Biochemist: The target is interleukin-4, an immune cytokine, from Cercocebus atys.

Its sequence is: HNCHIALREIIETLNSLTEQKTLCTKLTITDILAASKNTTEKETFCRAATVLRQFYSHHEKDTRCLGASAQQFHRHKQLIRFLKRLDRNLWGLAGLNSCPVKEASQSTLEDFLERLKTIMREKYSKCSS

The starting minibinder, 92 residues long, is: GFEQQLRQIRQLQQLYQQLYQQNQQQGDQDLQQQIRDALQFLRILQQQLRRRQQRAQQGQRDDDDDDMDQDFRDAIIFLQRMNRELAAALAA

Here is the predicted structure of the unmutated complex.
């Protein structure tokens, strides 16, 4: 029950994030998740949360992202809010372990979110009830 | 609380509706679209506040409430500034 509920919330948030395109989902991020070879499930959660935290910490008030129109402003604030929600949910699933960083690659936020969505859907299908 | 936040939204809605009527006479399509976008954003904020108010009345805790309060304050500041800039543009 908890496995399906937690993963469903994450997947629903990712669906919302990937359906709306903003100016800043194309920005490049340091992707510590993509470089991983033999990661545990908990390491996957904490590394994903770390990537999301890095993005919103750097770009929450980025004027290039906020834009001048009300639509751009609203969409960026919504992006940041959903990234913070994902960070909290993923970190909760990780269980408070430290999150060692070994290797990193480069991805856009957009590509990272799509890959994370695929990973979470796979984990949802394997979730035992 | 929510009553003060809803009052702030209604005040801004009135100000943007006045700008909409003023710009309708001048026919500036770019400004008109900006005013429509602001009114739509205000409707979204209002819906979000009413949903949060309803959940609070049911005793439900929401972990996002602090972030949503900060987002609301940022949105009000942005919409107040945008209103002043649009009013100045219409006066020129």
């Amino acid at each position: 029950h908890n496995c399906h509920i937690a993963l469903r919330e994450i997947i629903e948030t990712l669906n919302s994030l990937t359906e709306q395109k903003t100016l800043c989902t194309k920005l490049t991020i340091t992707d510590i998740l993509a470089a991983s070879k033999n990661t545990t499930e908990k390491e996957t959660f904490c590394r994903a949360a770390t990537v999301l935290r890095q993005f919103y910490s750097h770009h929450e008030k980025d004027t290039r992202c906020l834009g001048a129109s009300a639509q751009q402003f609203h969409r960026h604030k919504q992006l940041i809010r959903f990234l913070k929600r994902l960070d909290r949910n993923l970190w909760g699933l990780a269980g408070l372990n430290s999150c060692p960083v070994k290797e990193a690659s480069q991805s856009t936020l957009e590509d990272f979110l799509e890959r994370l969505k695929t990973i979470m859907r796979e984990k949802y299908s394997k979730c035992s009830s | 609380g929510f009553e003060q936040q809803l009052r702030q939204i209604r005040q801004l809605q009135q100000l943007y509706q006045q700008l909409y009527q003023q710009n309708q006479q001048q026919g500036d399509q770019d400004l008109q679209q900006q005013i429509r976008d602001a009114l739509q954003f205000l409707r979204i904020l209002q819906q979000q506040l009413r949903r949060r108010q309803q959940r609070a009345q049911q005793g439900q805790r929401d972990d996002d409430d602090d972030d949503m309060d900060q987002d609301f304050r940022d949105a009000i500041i942005f919409l107040q500034r945008m209103n002043r800039e649009l009013a100045a543009a219409l006066a020129a």

What is the site like?

Structural biologist: It is mostly helical. The target's A68, S69, A70, F73 and H74 offer a packing surface, followed by a positively charged stretch of K77, R81, K84, R85 and R88. The binder faces them with its second and third helices. All structures and binding effects here are computed predictions, not laboratory measurements.

Biochemist: Will the target be bound less tightly after Q48E?

Structural biologist: No, about equally tightly, by prediction. In helix 2, Q48 only grazes the target's H74 and R81. Glutamate forms a salt bridge with R81, but perhaps the cost of taking the charges out of water offsets it. The starting design stays.

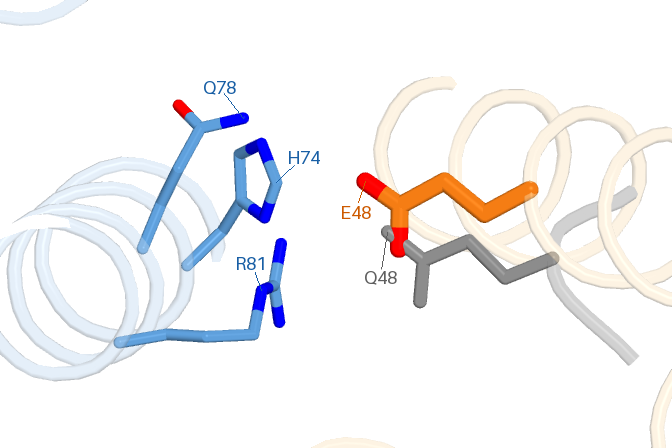
Q48E beside target H74, Q78 and R81, with the old side chain gray, the new one orange and target residues blue. Dashes in these pictures mark polar contacts in a single prediction; some don't hold up in repeat predictions, and the text doesn't count them.

Biochemist: Which way does D67W shift affinity?

Structural biologist: Neither way; it is likely unchanged. This helix 3 position trades a salt bridge with target R88 for packing against K84 and R88. Their long side chains can support a ring, and the exchange seems even, so D67 stays.

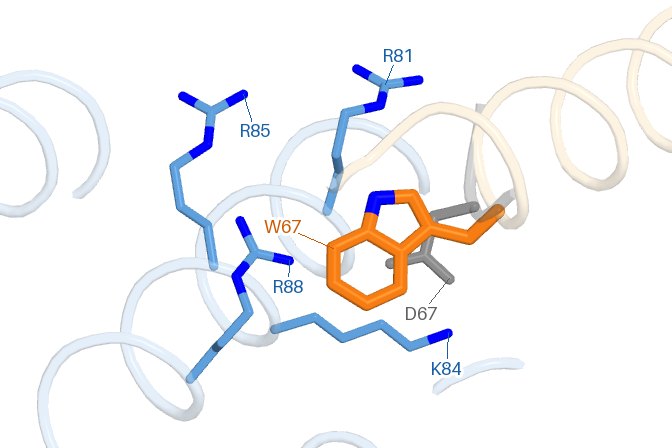
D67W with target R81, K84, R85 and R88.

Biochemist: Is the D64E variant worse at binding than the best design so far?

Structural biologist: No, it is predicted to be better. Either acid at this helix 3 position pairs with target R85 and R88. The partners are the same, so I infer that glutamate's extra methylene lets it reach them more comfortably. D64E is carried forward.

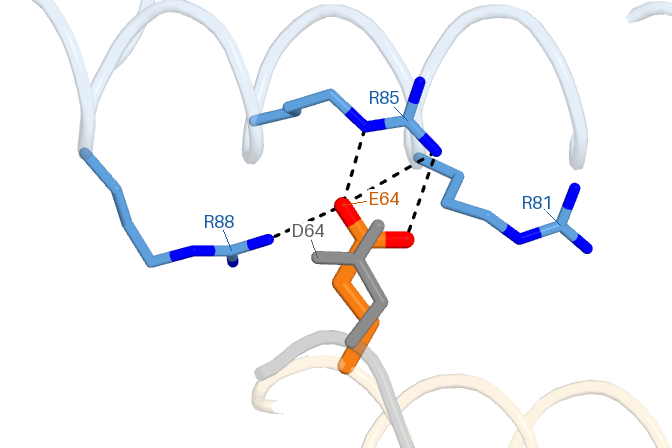
D64E with target R81, R85 and R88.

Biochemist: Is F41L likely to strengthen binding?

Structural biologist: No, it is probably neutral. F41, in helix 2, rests against target A70, F73 and H74, and leucine keeps A70 and H74. Elsewhere, binder D63 gains a salt bridge with target R88, which may help offset losing F73. The mutation is not kept.

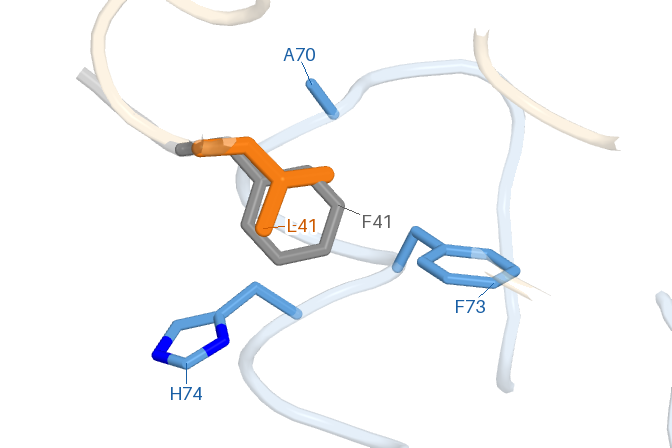
F41L with target A70, F73 and H74.

Biochemist: How would you rate D71Y for binding?

Structural biologist: Very harmful, most likely. D71, in helix 3, forms salt bridges with target K77 and R81, while tyrosine merely lies against K77. Losing that charge pairing apparently far outweighs any relief from removing an acid near the target's E60. D71 stays.

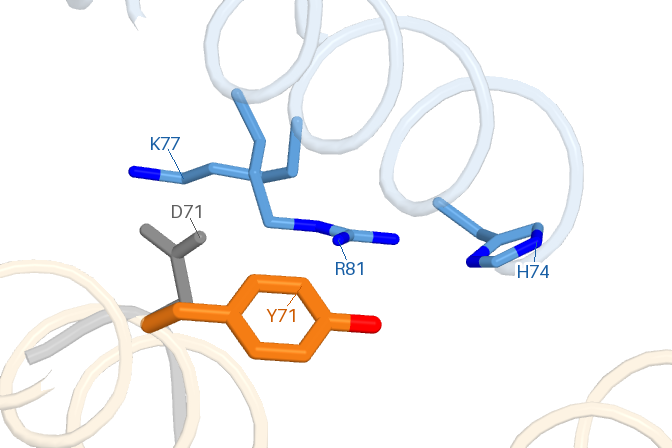
D71Y with target H74, K77 and R81.

Biochemist: Does M82I leave the target less tightly bound?

Structural biologist: Yes, that is the prediction. In helix 3, methionine just brushes target A70, and isoleucine just brushes A68, which explains little. Binder D71 also loses its bridge to target R81, so perhaps the beta-branched residue shifts the helix. M82 is retained.

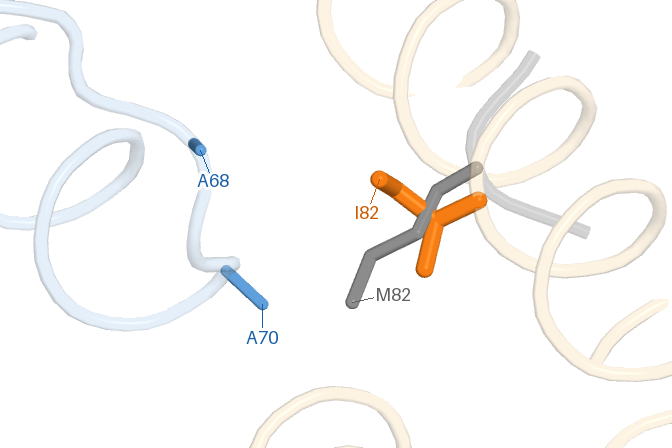
M82I with target A68 and A70.

Biochemist: In which direction does F41N/A75V move affinity?

Structural biologist: Downward; it likely drops a long way. Beforehand, F41 sits against target A70, F73 and H74, and A75, in helix 3, lightly touches F73. The mutant cannot be placed reliably on the target, so its contacts are unknown. Losing a hydrophobic ring or crowding F73 could be responsible, but the mutations cannot be judged separately. Neither is kept.

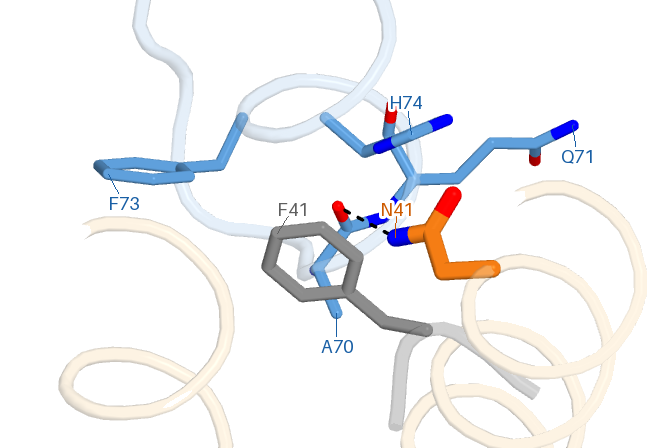
F41N with target A70, Q71, F73 and H74.

Biochemist: Does the F41Y variant bind worse than the best design so far?

Structural biologist: No, it is modelled as slightly better. Tyrosine preserves the ring's packing against target A70, F73 and H74. Its hydroxyl may suit a partly exposed position, though no new contact accounts for the gain. F41Y joins D64E.

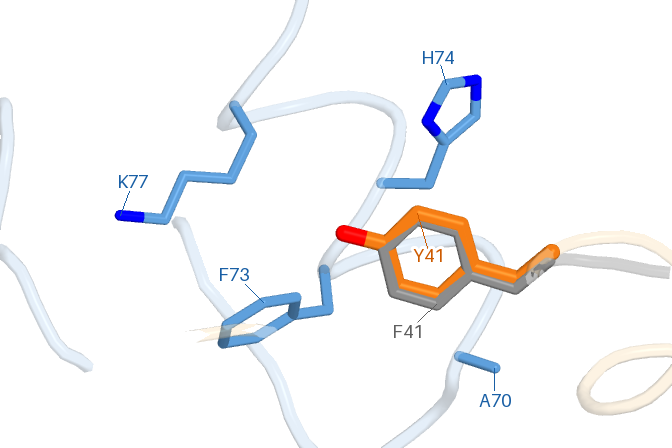
F41Y with target A70, F73, H74 and K77.

Biochemist: Should I expect D67F to strengthen binding?

Structural biologist: No, it probably weakens it. In the current design, D67 pairs with target K84. Phenylalanine instead leans on R81 and K84, and binder M68 also meets target R81, but that packing apparently fails to repay the lost salt bridge. The mutation is dropped.

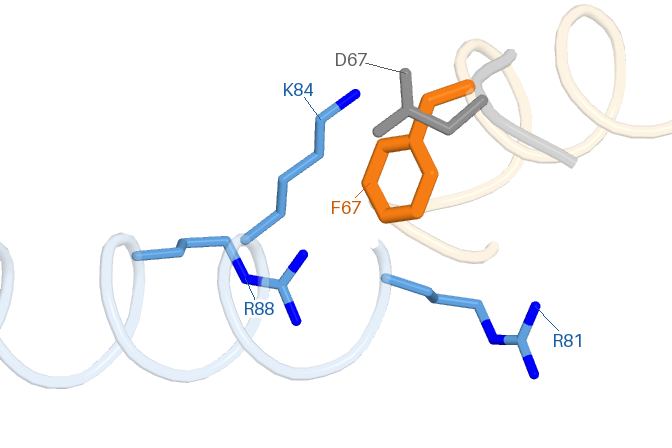
D67F with target R81, K84 and R88.

Biochemist: How does D67W rate now that Y41 and E64 are present?

Structural biologist: Slightly beneficial, most likely. The bridge to target K84 goes, but tryptophan spreads across K84, R85 and R88. Its larger ring may compensate where phenylalanine's does not. Since the same mutation is neutral in the starting design, its value seems to depend on its surroundings. W67 is carried forward.

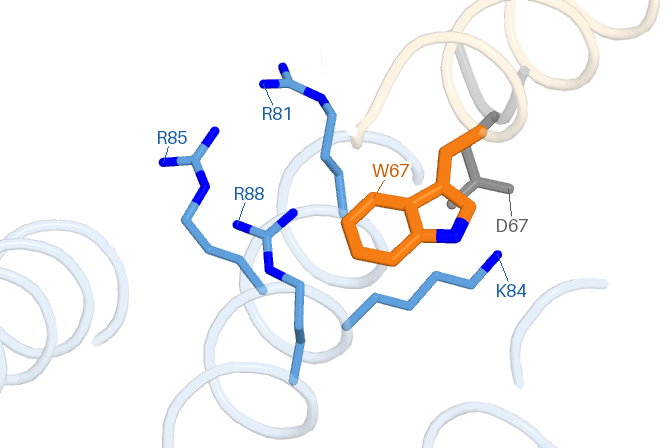
D67W with target R81, K84, R85 and R88.

Biochemist: Will E64D loosen the hold on the target?

Structural biologist: Yes, looser binding is expected. Aspartate still pairs with target R85 and R88, but packing is lost between binder Y41 and target A70, binder W67 and target R85, and binder D74 and target K77. The shorter side chain may keep its bridges at the expense of the wider fit. E64 stays.

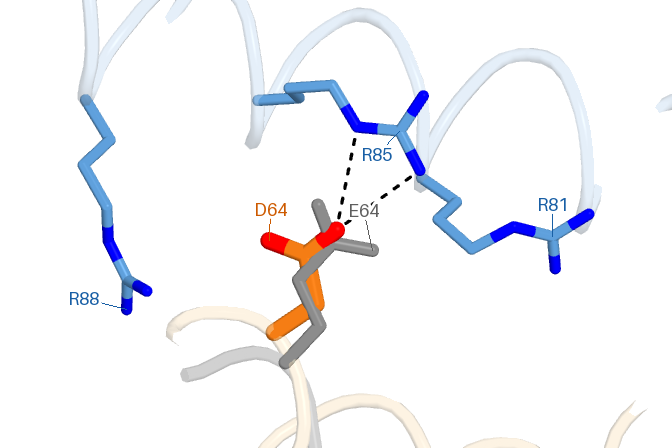
E64D with target R81, R85 and R88.

Biochemist: Where do you predict affinity goes with D63E/A75G?

Structural biologist: Upward; it likely rises slightly. Both helix 3 positions make only glancing contact before and after, 63 with target R88 and 75 with target F73. Elsewhere, binder D62 gains a bridge to target R88, binder E64 and M68 settle against target R81, and binder D71 no longer sits close to target E60. That suggests a small repositioning, which I cannot assign to either mutation. Both are kept.

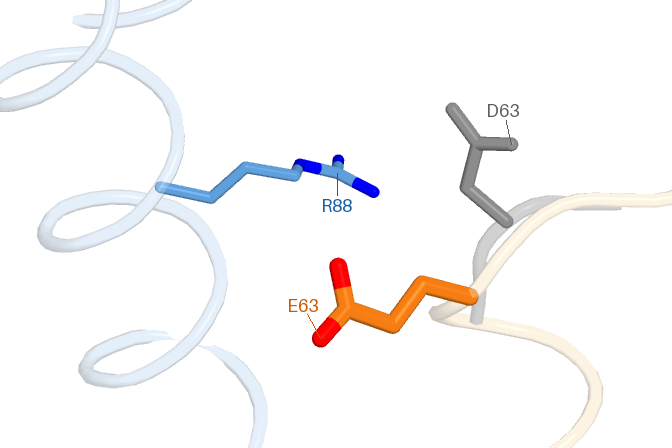
D63E with target R88.

Biochemist: Is E64D/W67D a worse binder than the best design so far?

Structural biologist: Yes, it is predicted to be worse. D64 keeps the bridges to target R85 and R88 but loses glutamate's packing against R81. D67 gives up the ring's contacts with target K84 and R85, instead touching R81 and pairing with K84 and R88. Binder M68 also leaves target R81. The result is consistent with E64D alone, though this design cannot separate the two. Neither is kept.

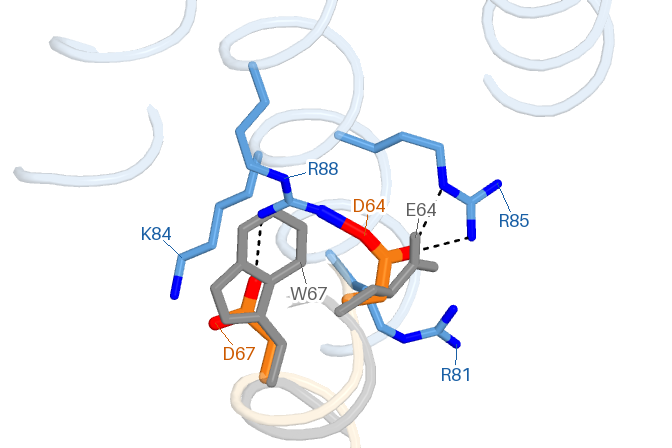
E64D/W67D with target R81, K84, R85 and R88.

Biochemist: Is W67D by itself likely to strengthen binding?

Structural biologist: No, it is probably neutral. Packing against target K84 and R85 gives way to salt bridges with K84 and R88, while binder E63 replaces D62 as a partner for R88. This apparently even trade points to E64D as the likely cause of the double mutant's decline. W67 stays.

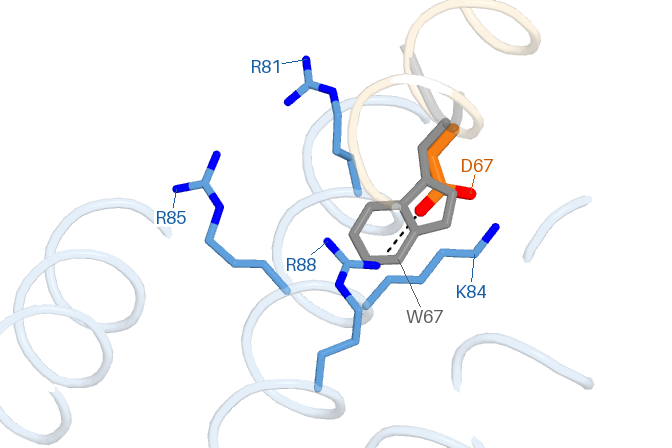
W67D with target R81, K84, R85 and R88.

Biochemist: Which design is best overall?

Structural biologist: The one carrying F41Y/D63E/D64E/D67W/A75G. It is predicted to bind far better than the start, and its interface is modelled with confidence.

Its sequence is: GFEQQLRQIRQLQQLYQQLYQQNQQQGDQDLQQQIRDALQYLRILQQQLRRRQQRAQQGQRDEEDDWMDQDFRDGIIFLQRMNRELAAALAA

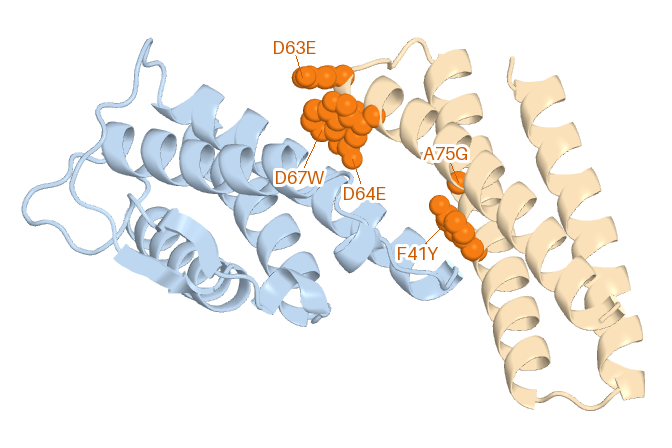
The whole final complex, with the target pale blue, the binder pale orange and side chains that differ from the start as orange spheres.

Biochemist: What does this target want from a binder?

Structural biologist: The predictions favor acids facing its basic stretch, especially glutamate rather than aspartate at binder position 64, for target R85 and R88, and aspartate at 71, near target K77 and R81. Against target A70, F73 and H74, they favor a sizeable hydrophobic side chain at 41, with tyrosine slightly ahead and phenylalanine and leucine comparable. Position 67 accepts tryptophan or aspartate.

Binder I44 rests on target H74, binder D74 pairs with target K77, and binder F78 covers target A68, S69, A70 and F73, though no mutation tests their importance. E63 and G75 are mildly favored as a pair. The predictions argue against tyrosine at 71, phenylalanine at 67, isoleucine at 82 and the combination F41N/A75V.